Edits to a nanobody against human STK11

The target was the protein kinase domain of human serine/threonine-protein kinase STK11.

Target sequence: YLMGDLLGEGSYGKVKEVLDSETLCRRAVKILKKKKLRRIPNGEANVKKEIQLLRRLRHKNVIQLVDVLYNEEKQKMYMVMEYCVCGMQEMLDSVPEKRFPVCQAHGYFCQLIDGLEYLHSQGIVHKDIKPGNLLLTTGGTLKISDLGVAEALHPFAADDTCRTSQGSPAFQPPEIANGLDTFSGFKVDIWSAGVTLYNITTGLYPFEGDNIYKLFENIGKGSYAIPGDCGPPLSDLLKGMLEYEPAKRFSIRQIRQHSWF

Starting nanobody, numbered sequentially rather than by an antibody scheme: QVQLQESGGGLVQAGGSLRLSCAASGIDISYWDMAWYRQTPGKQRERIAIITSGGRIDYVDSVKGRFTISRDDAKNTMYLQMNSLIPEDTAVYYCNLLVMYGDKFQHFWGRGTQVTVSS

All structures and binding effects described here came from computation, and none was measured.

(1) With p.Tyr101Leu in CDR3, binding would probably be weaker than for the starting design, the first running best. Leucine still lay against target Ile40, as tyrosine had. Elsewhere, however, binder Val2 and Phe108 came away from target Pro41, and binder Lys104 from target Gly167. The larger aromatic ring may have helped seat CDR3 against these target loops. Tyr101 was kept.

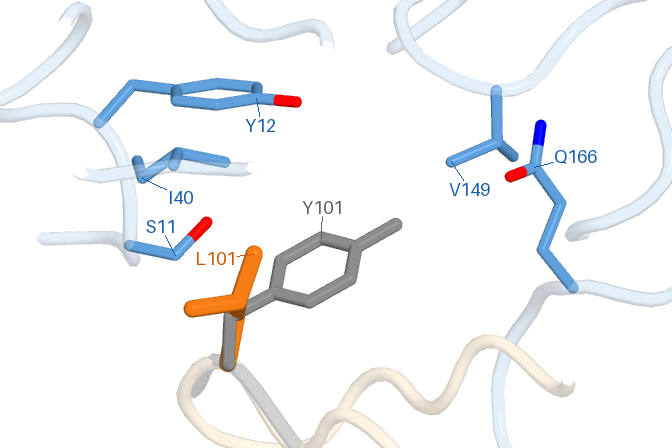
The p.Tyr101Leu edit near target Ser11, Tyr12 and Ile40, with the old side chain in gray, the new one in orange and target residues in blue. Each close-up shows one of several predicted models, with close polar atoms joined by dashes; the description keeps to bonds found in a majority of the models.

(2) The affinity of the CDR1 variant p.Asp33His was estimated to be lower than that of the running best. Aspartate had only grazed target Tyr213, whereas histidine packed against it, and binder Met100 gained a contact with target Ile212. These added contacts did not explain the decline. Asp33 stayed.

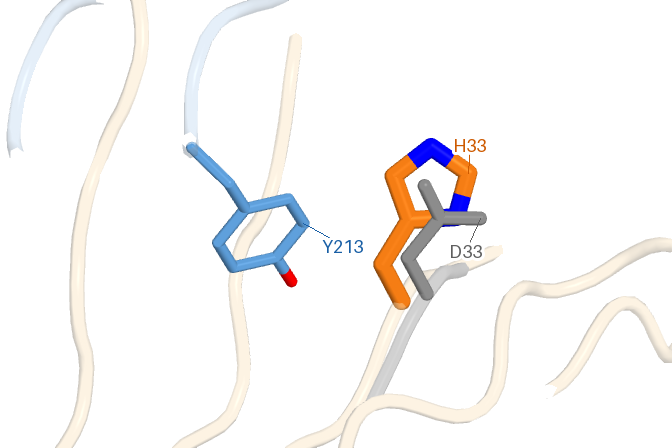
The p.Asp33His edit beside target Tyr213.

(3) Predicted affinity after p.Asp103Thr, in CDR3, stood below that of the running best. Aspartate had formed a salt bridge with target Lys130, and threonine offered only a hydrogen bond. Binder Lys104 also ceased to sit near Lys130, but relief of that like-charge pairing was apparently too little to compensate. This lysine seemed to prefer a charged partner to a merely polar one, and Asp103 was retained.

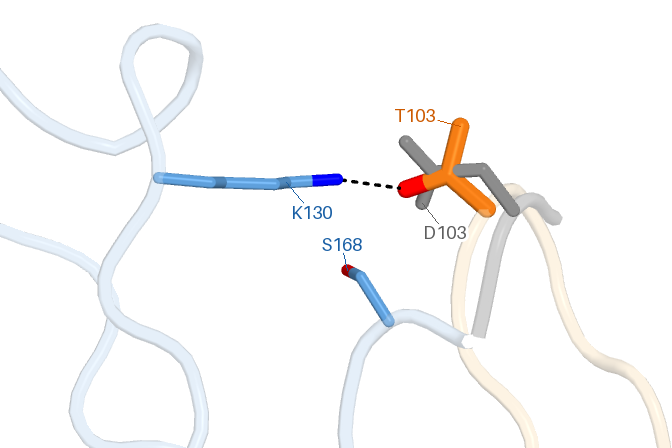
The p.Asp103Thr edit with target Lys130 and Ser168.

(4) The CDR2 edit p.Ile50Asn would be expected to improve binding. Asparagine packed against Tyr213, on a target helix, just as isoleucine had. Binder Ala35 now reached the same tyrosine, while binder Val2 and Phe108 lost touch with target Pro41. Removing the branch near the backbone may have let Tyr213 settle closer to the nanobody's surface, though the contacts alone did not establish this. The variant became the running best, and Asn50 was carried forward.

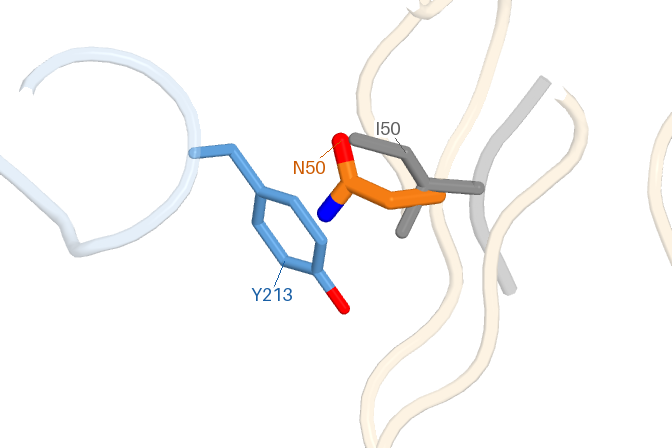
The p.Ile50Asn edit beside target Tyr213.

(5) The estimated affinity of p.Asp58Asn, also in CDR2, was close to that of the running best. Aspartate had made only glancing contact with target Lys214, and asparagine had no consistent partner, although binder Phe108 returned to target Pro41. An acid near a lysine can look useful, but this pair was probably too loosely associated to contribute much. The edit was not adopted.

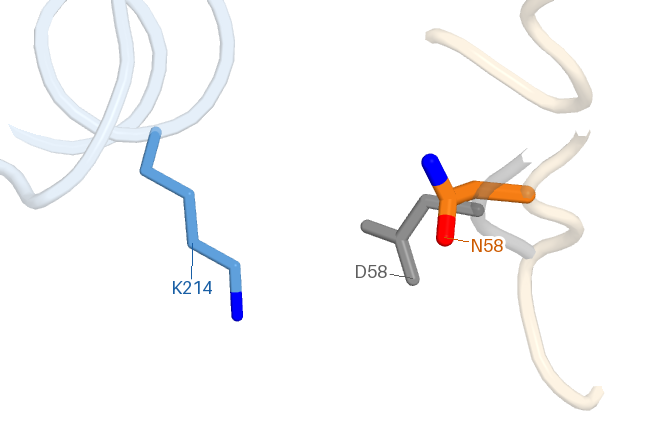
The p.Asp58Asn edit near target Lys214.

(6) After p.His107Met in CDR3, modelled affinity rose above that of the running best. Histidine had rested against target Phe216, and methionine reached both Phe216 and Ile212. A flexible, nonpolar side chain plausibly suited this hydrophobic helix face better than a polar ring did. In addition, Gln44 in the binder's framework gained a hydrogen bond to the backbone of target Gly220, and binder Phe108 met target Pro41. This variant, carrying Asn50 and Met107, became the running best.

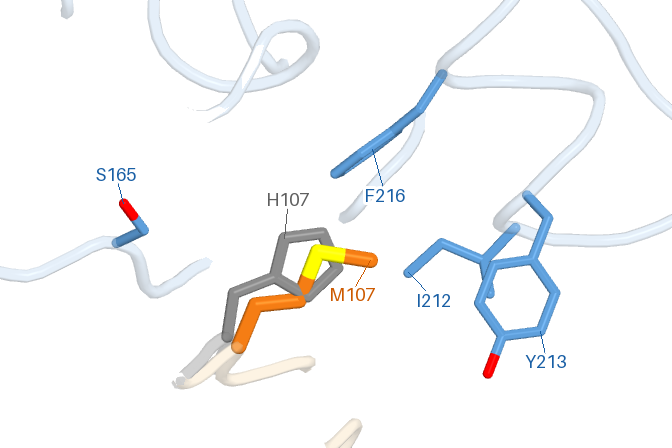
The p.His107Met edit with target Ser165, Ile212, Tyr213 and Phe216.

(7) With p.Asp103Trp, binding would probably be severely compromised. The salt bridge to target Lys130 disappeared, and the indole only brushed that lysine and the target loop from Gly167 to Pro169. As with threonine, binder Lys104 no longer sat near Lys130. Tryptophan appeared to give up the charge pair while adding bulk that found no snug fit, which could explain why it fared worse than threonine had. Asp103 remained.

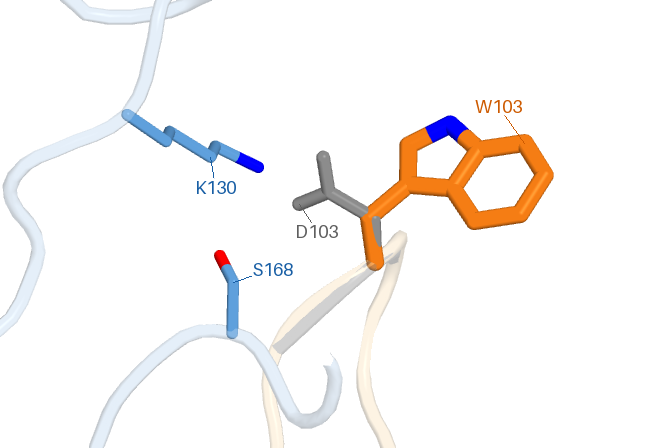
The p.Asp103Trp edit with target Lys130 and Ser168.

(8) For p.Ala35Ile in CDR1, affinity was estimated to fall short of the running best. Both side chains packed against target Tyr213. With isoleucine, binder Asp33 gained a hydrogen bond to that tyrosine and binder Arg45 a salt bridge to target Asp181, but binder Gln44 lost its bond to the target Gly220 backbone. The larger, branched residue may have shifted the way the helix sat on the nanobody. Ala35 was kept.

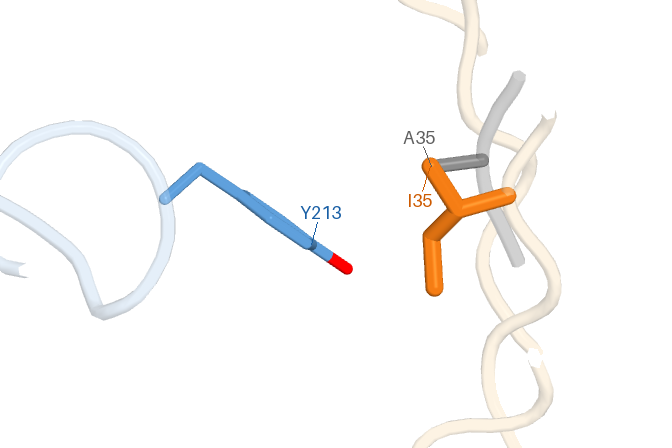
The p.Ala35Ile edit beside target Tyr213.

(9) Computed affinity after p.Val99Thr, in CDR3, lay below that of the running best. Threonine has nearly the shape of valine and still touched target Pro41, but it brought a hydroxyl to a nonpolar contact, a likely cost. The changes also spread: binder Phe108 left Pro41, Tyr101 left target Tyr12, and Gln44 lost its bond to target Gly220. New contacts from binder Tyr37, Arg45 and Met100, to target Tyr213, Asp181 and Pro169 respectively, evidently did not make up the difference. Val99 stayed.

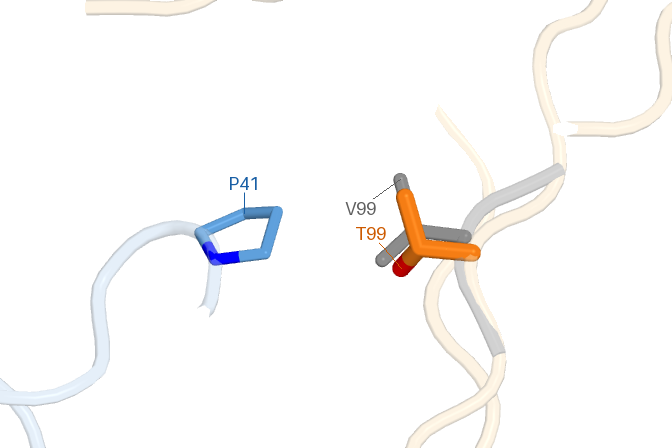
The p.Val99Thr edit beside target Pro41.

(10) The CDR1 edit p.Met34Leu would probably leave binding essentially unchanged. Methionine and leucine each made only marginal contact with target Tyr213, and no other contacts shifted. This position usually points into a nanobody's core, so exchanging similar hydrophobic residues may have mattered little to the target. Met34 was left in place.

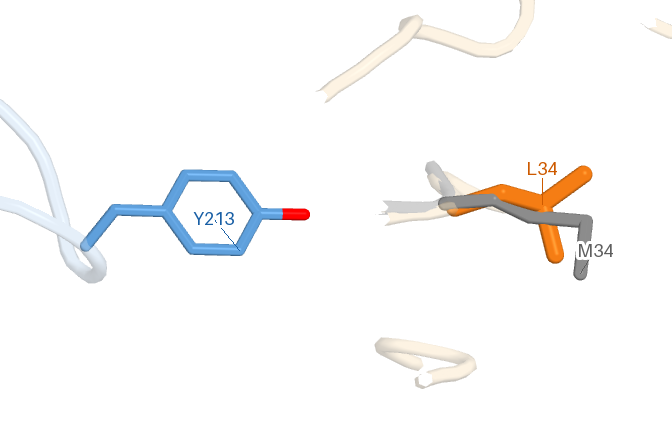
The p.Met34Leu edit near target Tyr213.

(11) The CDR3 variant p.Phe105Leu had a lower estimated affinity than the running best. Phenylalanine had nestled among the target loop from Ser165 to Pro169, Gln172, and helix residues Ile212 and Phe216. Leucine preserved the main-chain hydrogen bond to Gly167 but packed only against Pro169, Ile212 and Phe216, so it probably underfilled the site. Elsewhere, binder Tyr101 left target Ser11, binder Asp103 came close to the like-charged target Asp128, binder Tyr31 met target Arg39, and binder Gln44 switched a hydrogen bond from target Tyr244 to Asn178. Phe105 was retained.

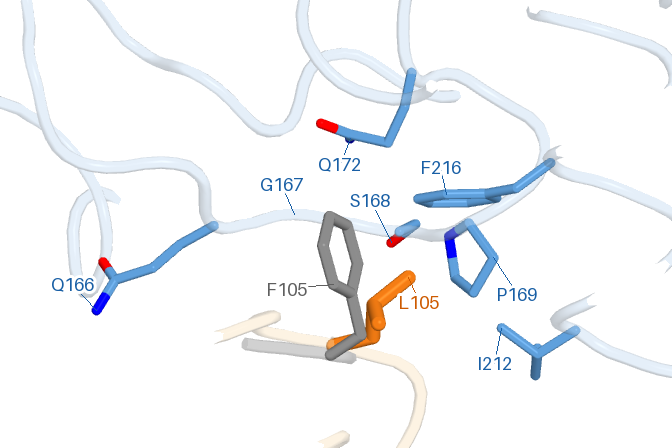
The p.Phe105Leu edit among target Gln166 to Pro169, Gln172, Ile212 and Phe216.

(12) Predicted affinity after p.Asp103Glu stood about level with that of the running best. Glutamate preserved the salt bridge to target Lys130, and binder Lys104 again ceased to sit near that lysine. All three replacements at position 103 removed this like-charge pairing, yet only the acidic one held its ground. The negative charge therefore seemed to matter more than the exact side-chain length. With no clear gain, Asp103 was kept.

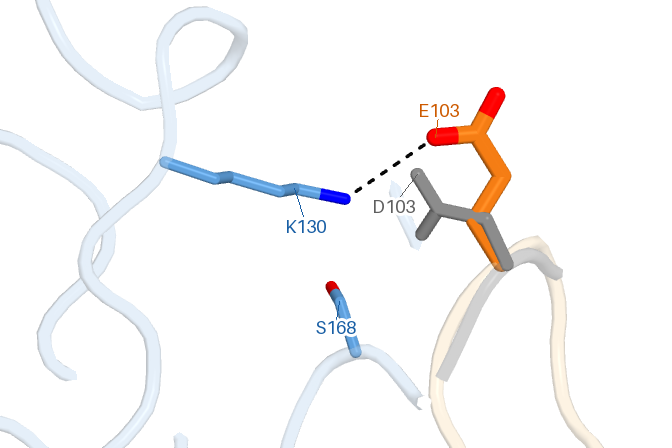
The p.Asp103Glu edit with target Lys130 and Ser168.

(13) With p.Lys104His in CDR3, binding would probably be much the same as for the running best. Lysine had formed salt bridges with target Asp128 and Asp146, at the price of lying near target Lys130. Histidine shed both the bridges and the repulsion, hydrogen-bonded to Asp128, kept the contact with target Gly167 and reached target Ser11. Binder Gln106 gained a hydrogen bond to the target Pro41 backbone, and binder Gln44 traded target Gly220 for Asn178. Gains and losses may have roughly cancelled in this site of mixed charge. Lys104 remained.

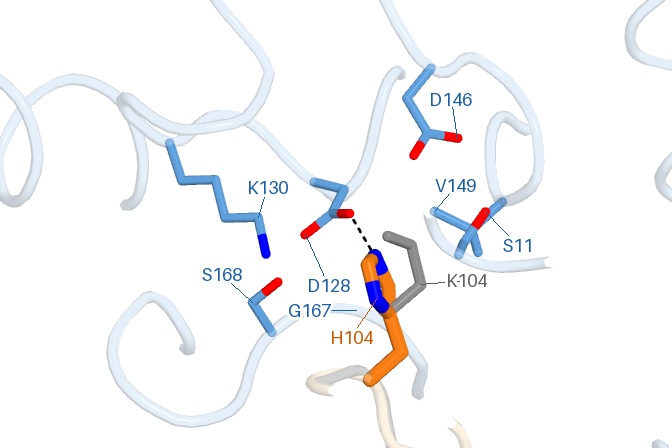
The p.Lys104His edit among target Ser11, Asp128, Lys130, Asp146 and Gly167.

(14) The affinity of p.Leu98Arg, in CDR3, was estimated to be far lower than that of the running best. Arginine lay against target Ile212 and Tyr213, as leucine had, and binder Gln44 again exchanged its bond to target Gly220 for one to Asn178. The likely problem was chemical: a positive charge now sat on a hydrophobic patch with no salt bridge to offset the cost of losing water. Leu98 was kept.

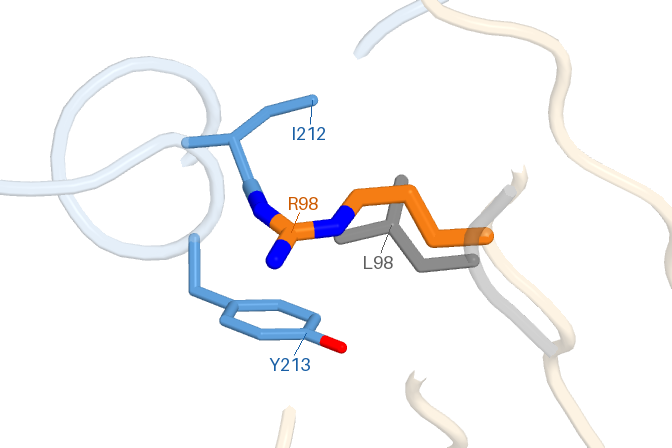
The p.Leu98Arg edit against target Ile212 and Tyr213.

The best design overall was variant 6, which combined p.Ile50Asn and p.His107Met. It was predicted to bind far better than the starting nanobody, and its interface was modelled with confidence.

Final sequence: QVQLQESGGGLVQAGGSLRLSCAASGIDISYWDMAWYRQTPGKQRERIANITSGGRIDYVDSVKGRFTISRDDAKNTMYLQMNSLIPEDTAVYYCNLLVMYGDKFQMFWGRGTQVTVSS

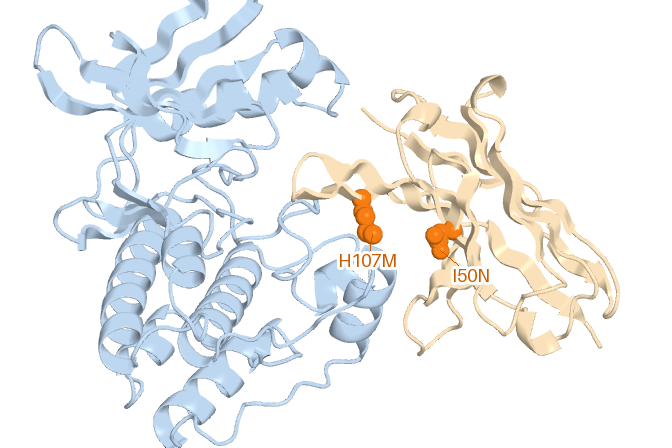
The whole final complex, with the target in pale blue, the binder in pale orange and the side chains that differ from the start as orange spheres.

The predictions favored a binder that covers the target's helix face at Ile212, Tyr213 and Phe216 with well-fitted nonpolar side chains: leucine at 98, methionine at 107, and a phenylalanine at 105 that also fills the space beside the Ser165 to Pro169 loop. Around target Tyr213, they preferred a small alanine at binder position 35 and asparagine over isoleucine at 50. Toward the target loops bearing Tyr12, Ile40 and Pro41, they favored nonpolar Val99 and aromatic Tyr101. Target Lys130 called for an acid at 103, either aspartate or glutamate, while lysine and histidine at 104 served about equally beside target Asp128. Binder Gln44, Arg47, Gln106, Phe108 and Trp109 also contacted the target in the final model, but were never varied.

The changes to avoid, on these predictions, were above all arginine at 98 and tryptophan at 103. Lesser penalties came with threonine at 99 or 103, leucine in place of the rings at 101 and 105, and the larger side chains tried at 33 and 35, even where these brought new contacts.